The target was pyridoxal kinase from Enterobacteriaceae.

Target sequence: MLYPPAISSPPNLIELEILCEHPVNNVEQAIAASRELIAKGPEIVLVKHLARAGISPDRFEMLLVTKDEAWHISRPLVDFGSRQPVGVGDVTSGLLLVKLLQGATVRDALEHVTAAVYEIMIATKSMQEYELQVVAAQDRIAMPEHLFSATQL

Starting binder: MEEAFERFKRGLAEVLDEREAYLAENRPGMSAEEREELKRRARDYYEGEFRRALEADPDAYERKFAVIN

Predicted complex (target, then binder):
């Protein structure tokens, strides 16, 4: 137990600060920090929760950065009472990968996963509507949801 | 591949368990059977999607994303 285990997931804000070895206090700094990491090899940085570095402290915000692009998205915070579900980040990252491998643009993948995670968390879809989404997702063509729009930075 | 899939499954189960607890408290007209069916269908759908993606390209997750360490 002499060095930390590897973490195989995209970073939240604190993890981004660990990776870039300096504080990140706003979106511009988060983009720059992400670009430092991209220079070392990875294609994409997903900052899974901007937290204090975000634009709107009352919303859940994510940032997706590539070599040439940066996309911001937000959704309402979902309050489950005194506990927050562990694992939202892992679901987000996994579904983002699915959409990217299906050929979605990073913008469309980010918009899709943000809507999908929100719907998983609040369960607003009927059983019939859920089944229709399953059928549509079995096609090769992704049908992006526009419940939340990403903004290019 | 199996590590990423197991972590995804665990994360999804925790999110769906919290959703079920939320529904039980805030949608009292929804039966326990309806809540279980929503959980089962969401789990099967999203686990299936991620499994198929990993089977198609087992190293894609770690290759595409920046990860800590």
């Amino acid at each position: 137990m002499l060095y930390p285990p590897a973490i195989s997931s995209p970073p939240n804000l604190i993890e981004l600060e660990i990776l870039c070895e300096h504080p990140v206090n706003n979106v511009e700094q988060a983009i720059a920090a992400s670009r430092e990491l991209i220079a070392k090899g990875p294609e994409i940085v997903l900052v899974k929760h901007l937290a204090r570095a975000g634009i709107s402290p009352d919303r859940f915000e994510m940032l997706l950065v590539t070599k040439d692009e940066a996309w911001h998205i937000s959704r309402p915070l979902v309050d489950f009472g005194s506990r927050q579900p562990v694992g939202v980040g892992d679901v987000t990252s996994g579904l983002l990968l699915v959409k990217l491998l299906q050929g979605a643009t990073v913008r469309d993948a980010l918009e899709h996963v943000t809507a999908a995670v929100y719907e998983i968390m609040i369960a607003t879809k009927s059983m019939q509507e859920y089944e229709l989404q399953v059928v549509a997702a079995q096609d090769r063509i992704a049908m992006p949801e526009h419940l939340f729009s990403a903004t290019q930075l | 591949m199996e590590e990423a899939f197991e972590r995804f499954k665990r994360g999804l189960a925790e999110v769906l368990d919290e959703r079920e607890a939320y529904l039980a408290e805030n949608r009292p007209g929804m039966s326990a059977e309806e809540r279980e069916e929503l959980k089962r269908r969401a789990r099967d759908y999203y686990e299936g999607e991620f499994r198929r993606a990993l089977e198609a390209d087992p190293d894609a997750y770690e290759r595409k994303f920046a990860v800590i360490n």

Every structure here was predicted, and every verdict on binding was computed from those structures rather than measured.

## Mutant 1: Leu12Arg

We begin in the binder's first helix, where Leu12Arg scored far below the parent sequence, our best design so far. Leucine had rested against the target's Val91, and the mutant could not be placed reliably. A charged group was probably unwelcome on that nonpolar surface.

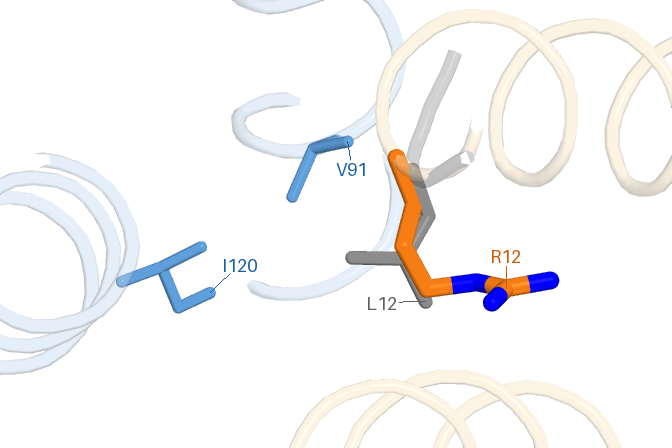
Leu12Arg laid onto the parent's pose, with the old side chain gray, the new one orange, and target residues Val91 and Ile120 blue. In every panel, a dashed line is a polar contact in that particular model; some don't hold up in repeat predictions, and the text doesn't count them.

## Mutant 2: Phe65Tyr

Phe65Tyr, in the third helix, greatly reduced predicted binding. Phenylalanine had nestled among the target's Pro10, Ile44, Leu96, Leu97 and Leu100, and tyrosine left the binding mode uncertain. This greasy pocket presumably offered the added hydroxyl neither room nor a partner.

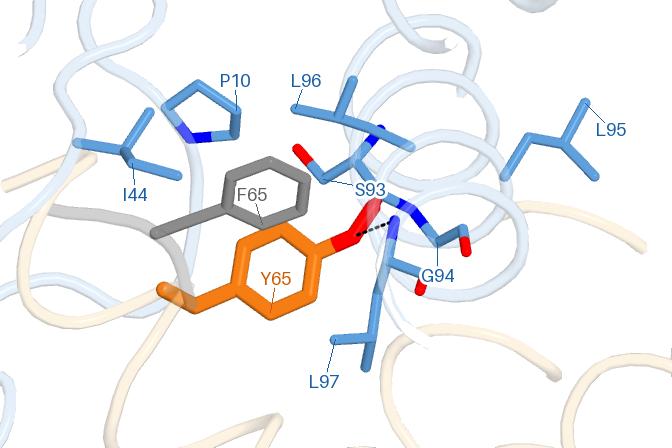
Phe65Tyr among target residues including Pro10, Ile44, Leu96 and Leu97.

## Mutant 3: Tyr61Val

One turn earlier, Tyr61Val underperformed badly in silico. The tyrosine had spanned the target's Ser9, Pro10, Ser93 and Leu97. Valine gave no dependable complex, and was likely too short to bridge that loop and helix.

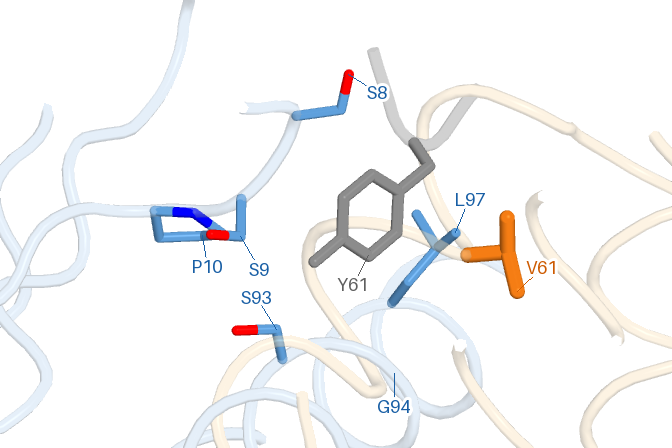
Tyr61Val overlaid on the parent's pose, near target Ser9, Pro10, Ser93 and Leu97.

## Mutant 4: Phe65Arg

With Phe65Arg, the modelled interface deteriorated sharply. No trustworthy arrangement emerged once the ring between the target's Pro10, Ile44 and nearby leucines was gone. Together with the tyrosine result, this suggested a pocket that disfavored polar groups, charged or neutral.

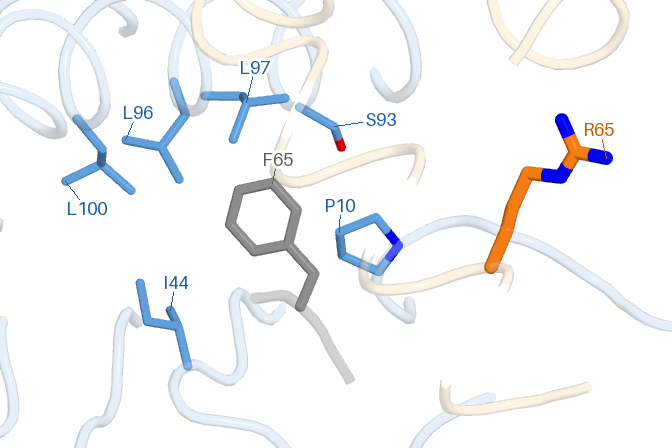
Phe65Arg superimposed on the parent's pose, with target Pro10, Ile44, Leu96, Leu97 and Leu100.

## Mutant 5: Tyr61Gln

Tyr61Gln was predicted to bind far worse. Glutamine reaches farther than valine and can form hydrogen bonds, yet the binder's position again became doubtful. The target surface around Pro10 and Leu97 seemed to need a broad ring, which neither replacement supplied.

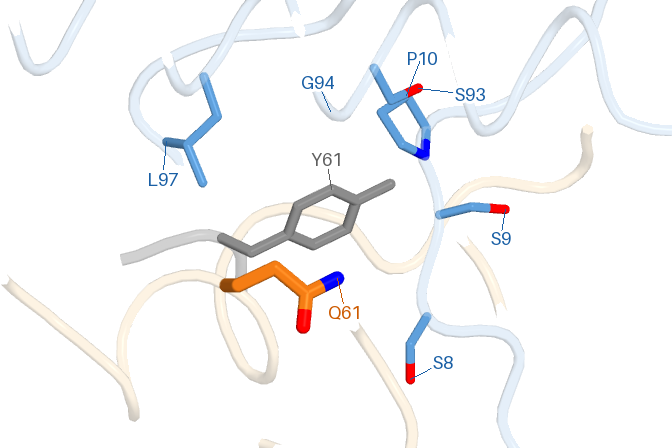
Tyr61Gln laid onto the parent's pose, beside target Ser9, Pro10, Ser93 and Leu97.

## Mutant 6: Ala60Arg

Next door, Ala60Arg scored far below the parent sequence. Alanine's methyl group had fitted against the target's Leu97 and Leu101. With no reliable structure to inspect, we could only infer that arginine brought too much bulk or charge to that spot.

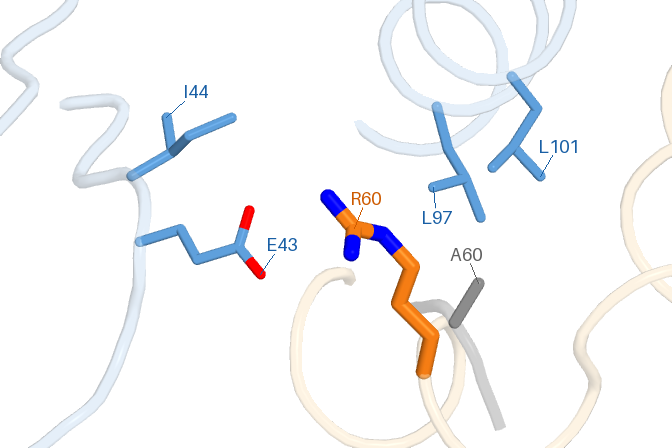
Ala60Arg overlaid on the parent's pose, with target Glu43, Ile44, Leu97 and Leu101.

## Mutant 7: Phe8Trp

Back in the first helix, predicted binding was much reduced by Phe8Trp. Phenylalanine had lain across the target's Val91, Gly94 and Leu95, where glycine lets a ring approach the helix closely. The mutant's placement was uncertain, perhaps because the larger indole overfilled that hollow.

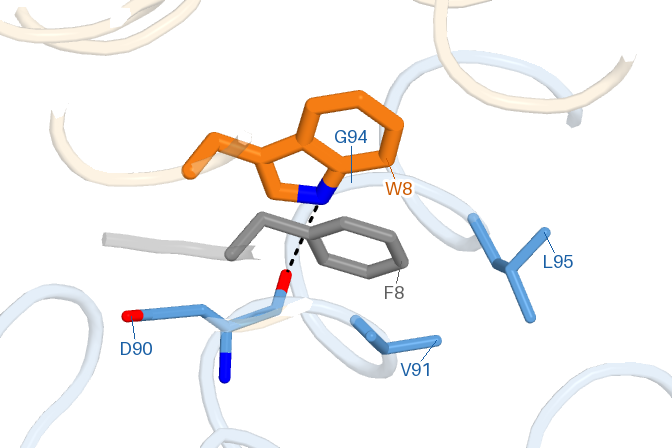
Phe8Trp with target Asp90, Val91, Gly94 and Leu95.

## Mutant 8: Glu14Phe

Glu14Phe, farther along that helix, underperformed in silico, though less severely than the earlier mutants. Glutamate had leaned on the target's Val86. A ring might seem a natural partner for valine, but no convincing complex formed, and the contacts did not reveal why. The starting binder remained the parent sequence.

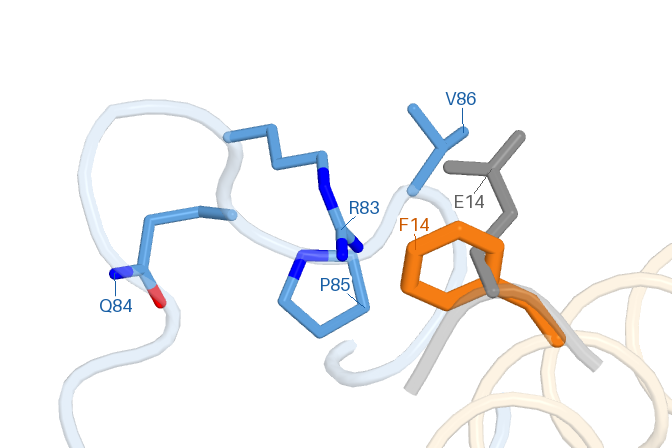
Glu14Phe with target Arg83, Gln84, Pro85 and Val86.

## Mutant 9: Asn69Leu

At the binder's C-terminus, Asn69Leu was predicted to bind far better and became the parent sequence. Asparagine had only grazed the target's Ile7. Leucine settled against Pro5, Ala6, Ile7 and Leu19, and its backbone hydrogen-bonded to that of Pro5. A nonpolar side chain plausibly anchored the tail on this hydrophobic patch.

Elsewhere, binder Arg7 gained a hydrogen bond to target Ser8, while target Glu43 gained a salt bridge from binder Arg63 and packing from Lys64. Binder Phe65 lost touch with target Leu97 and Leu100, as did binder Ala66 with target Pro42.

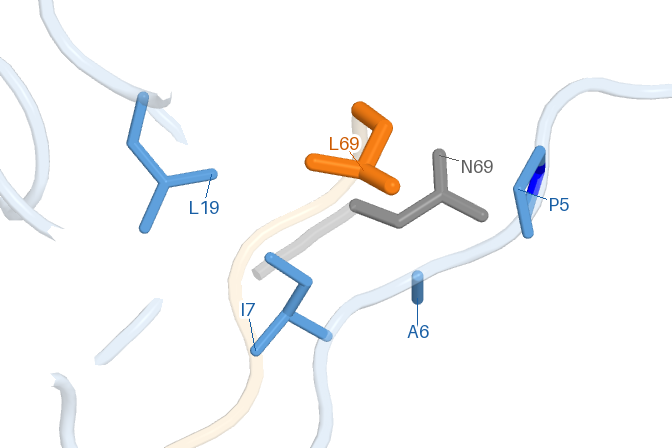
Asn69Leu with target Pro5, Ala6, Ile7 and Leu19.

## Mutant 10: Ala66Ser

Ala66Ser, in the tail, left predicted binding essentially unchanged, and was not kept. Both side chains touched the target's Ser8, and the hydroxyl added no hydrogen bond across the interface. Distant gains, including a hydrogen bond from binder Arg19 to target Tyr130, brought no clear benefit.

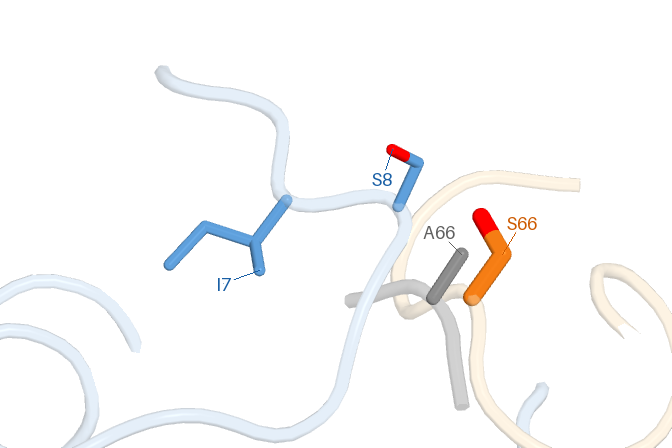
Ala66Ser beside target Ile7 and Ser8.

## Mutant 11: Ala66Lys

Ala66Lys scored about level with the parent sequence, which stayed in place. Lysine kept the contact with target Ser8 and reached Ala6, while binder Arg7 lost a hydrogen bond to target Ser8 and binder Leu69 drew away from target Ile7. Its charged tip may have been tolerated because it could reach solvent.

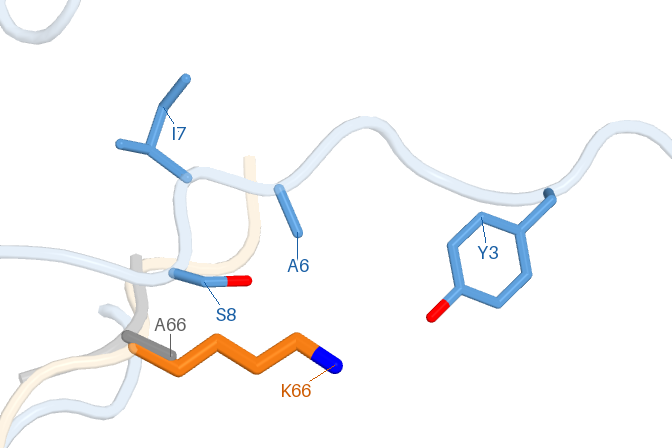
Ala66Lys with target Tyr3, Ala6, Ile7 and Ser8.

## Mutant 12: Glu18Ala

The modelled interface improved with Glu18Ala, in the first helix, and this replacement was carried forward. Glutamate had contacted the target's Phe80 and formed a salt bridge with Arg83. Alanine gave up the bridge, stayed against both residues and added Pro85. Exposed salt bridges often contribute little, so a small, helix-favoring side chain may have suited this target loop better.

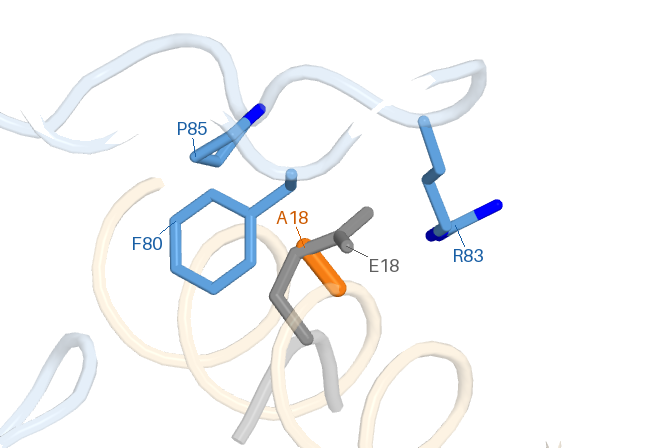
Glu18Ala with target Phe80, Arg83 and Pro85.

## Mutant 13: Ile68Thr

Ile68Thr performed much like the new parent sequence in silico and was set aside. This tail isoleucine had merely brushed the target's Pro5, Ala6 and Lys40, whereas threonine met Pro4. New contacts elsewhere, including a salt bridge between binder Arg41 and target Glu131, made no evident difference.

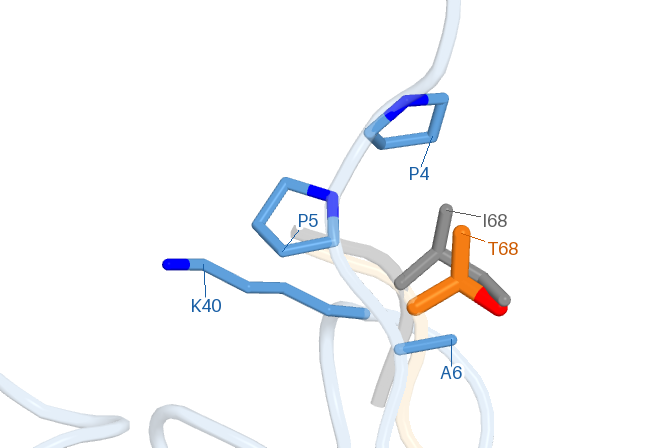
Ile68Thr with target Pro4, Pro5, Ala6 and Lys40.

## Mutant 14: Ile68Val

Predicted binding held steady with Ile68Val, so isoleucine stayed. Valine also met the target's Pro4, and the bridge from binder Arg41 to target Glu131 reappeared. Since polar and nonpolar side chains of similar shape fared alike, this position probably contributed little.

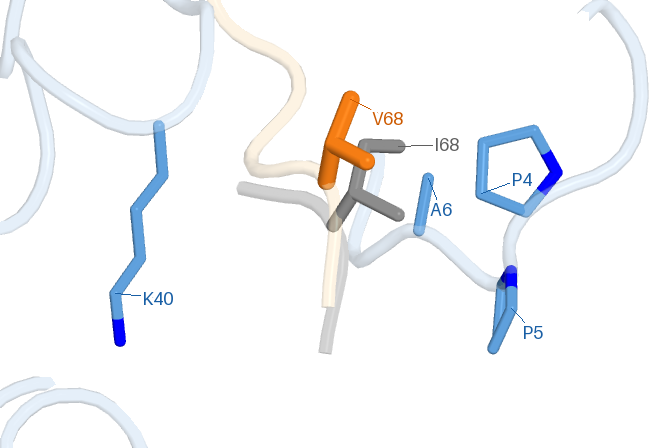
Ile68Val near target Pro4, Pro5, Ala6 and Lys40.

## Mutant 15: Ala42Met

In the second helix, Ala42Met outperformed the parent sequence in silico and took its place. Alanine had scarcely reached the target's Gln138, but methionine extended to Glu119, Ile120 and Tyr130. Its flexible, nonpolar chain apparently filled unused space. Binder Arg19 and Leu23 also gained contacts with target Phe80 and Ala123, respectively.

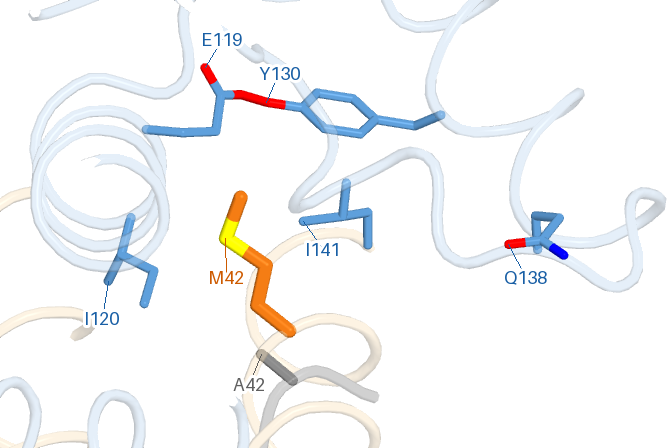
Ala42Met with target Glu119, Ile120, Tyr130, Gln138 and Ile141.

## Mutant 16: Ala66Val

Ala66Val scored far below that parent sequence and was dropped. Alanine had made only glancing contact with the target's Ile7, Ser8, Gly41 and Pro42, which did not explain why the mutant lacked a credible binding mode. Serine and lysine had been tolerated, albeit in an earlier parent, so valine's branching next to the backbone may have disturbed the tail's path.

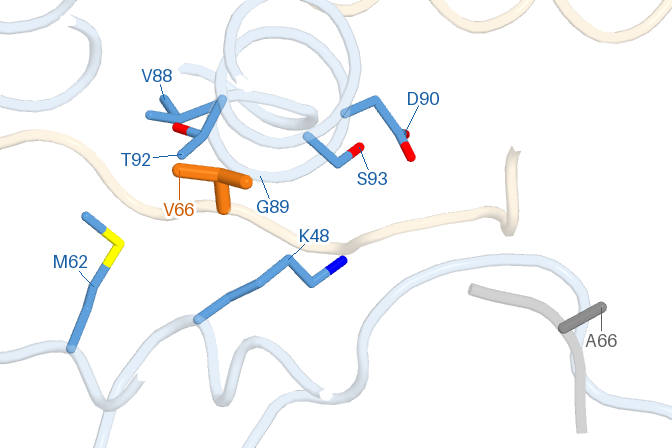
Ala66Val laid onto the parent's pose, with target residues including Lys48, Met62, Asp90 and Ser93.

## The resulting binder

The best design combined Asn69Leu, Glu18Ala and Ala42Met. Its interface was modelled with confidence, and it was predicted to bind far better than the starting binder.

Final sequence: MEEAFERFKRGLAEVLDAREAYLAENRPGMSAEEREELKRRMRDYYEGEFRRALEADPDAYERKFAVIL

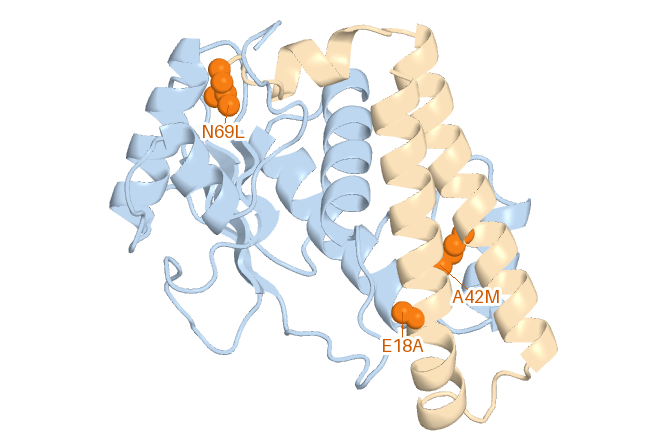
The whole final complex, with the target pale blue, the binder pale orange, and side chains that differ from the start as orange spheres.

## What the predictions favored

The predictions favored a closely fitted, largely nonpolar core against the target helix running from Val91 to Leu101. On the binder, that meant phenylalanine at positions 8 and 65, tyrosine's ring at 61, leucine at 12 and a small alanine at 60. Around this core, binder Arg7 paired with target Asp90, and binder Arg63 and Lys64 with target Glu43, although no replacement tested those salt bridges.

The predicted gains came from nonpolar side chains sized to the surrounding sites: leucine at binder position 69 for the target's Pro5 and Ile7, methionine at 42 to reach Ile120 and Tyr130, and alanine at 18 against the Arg83 and Pro85 loop. Binder position 68 accepted threonine or valine, and 66 accepted serine or lysine, without benefit.

The models argued against arginine at binder positions 12, 60 or 65, an added hydroxyl at 65, a larger ring at 8, losing the ring at 61, phenylalanine at 14 and valine at 66. Overall, they favored preserving the core and matching side-chain size to the space around it.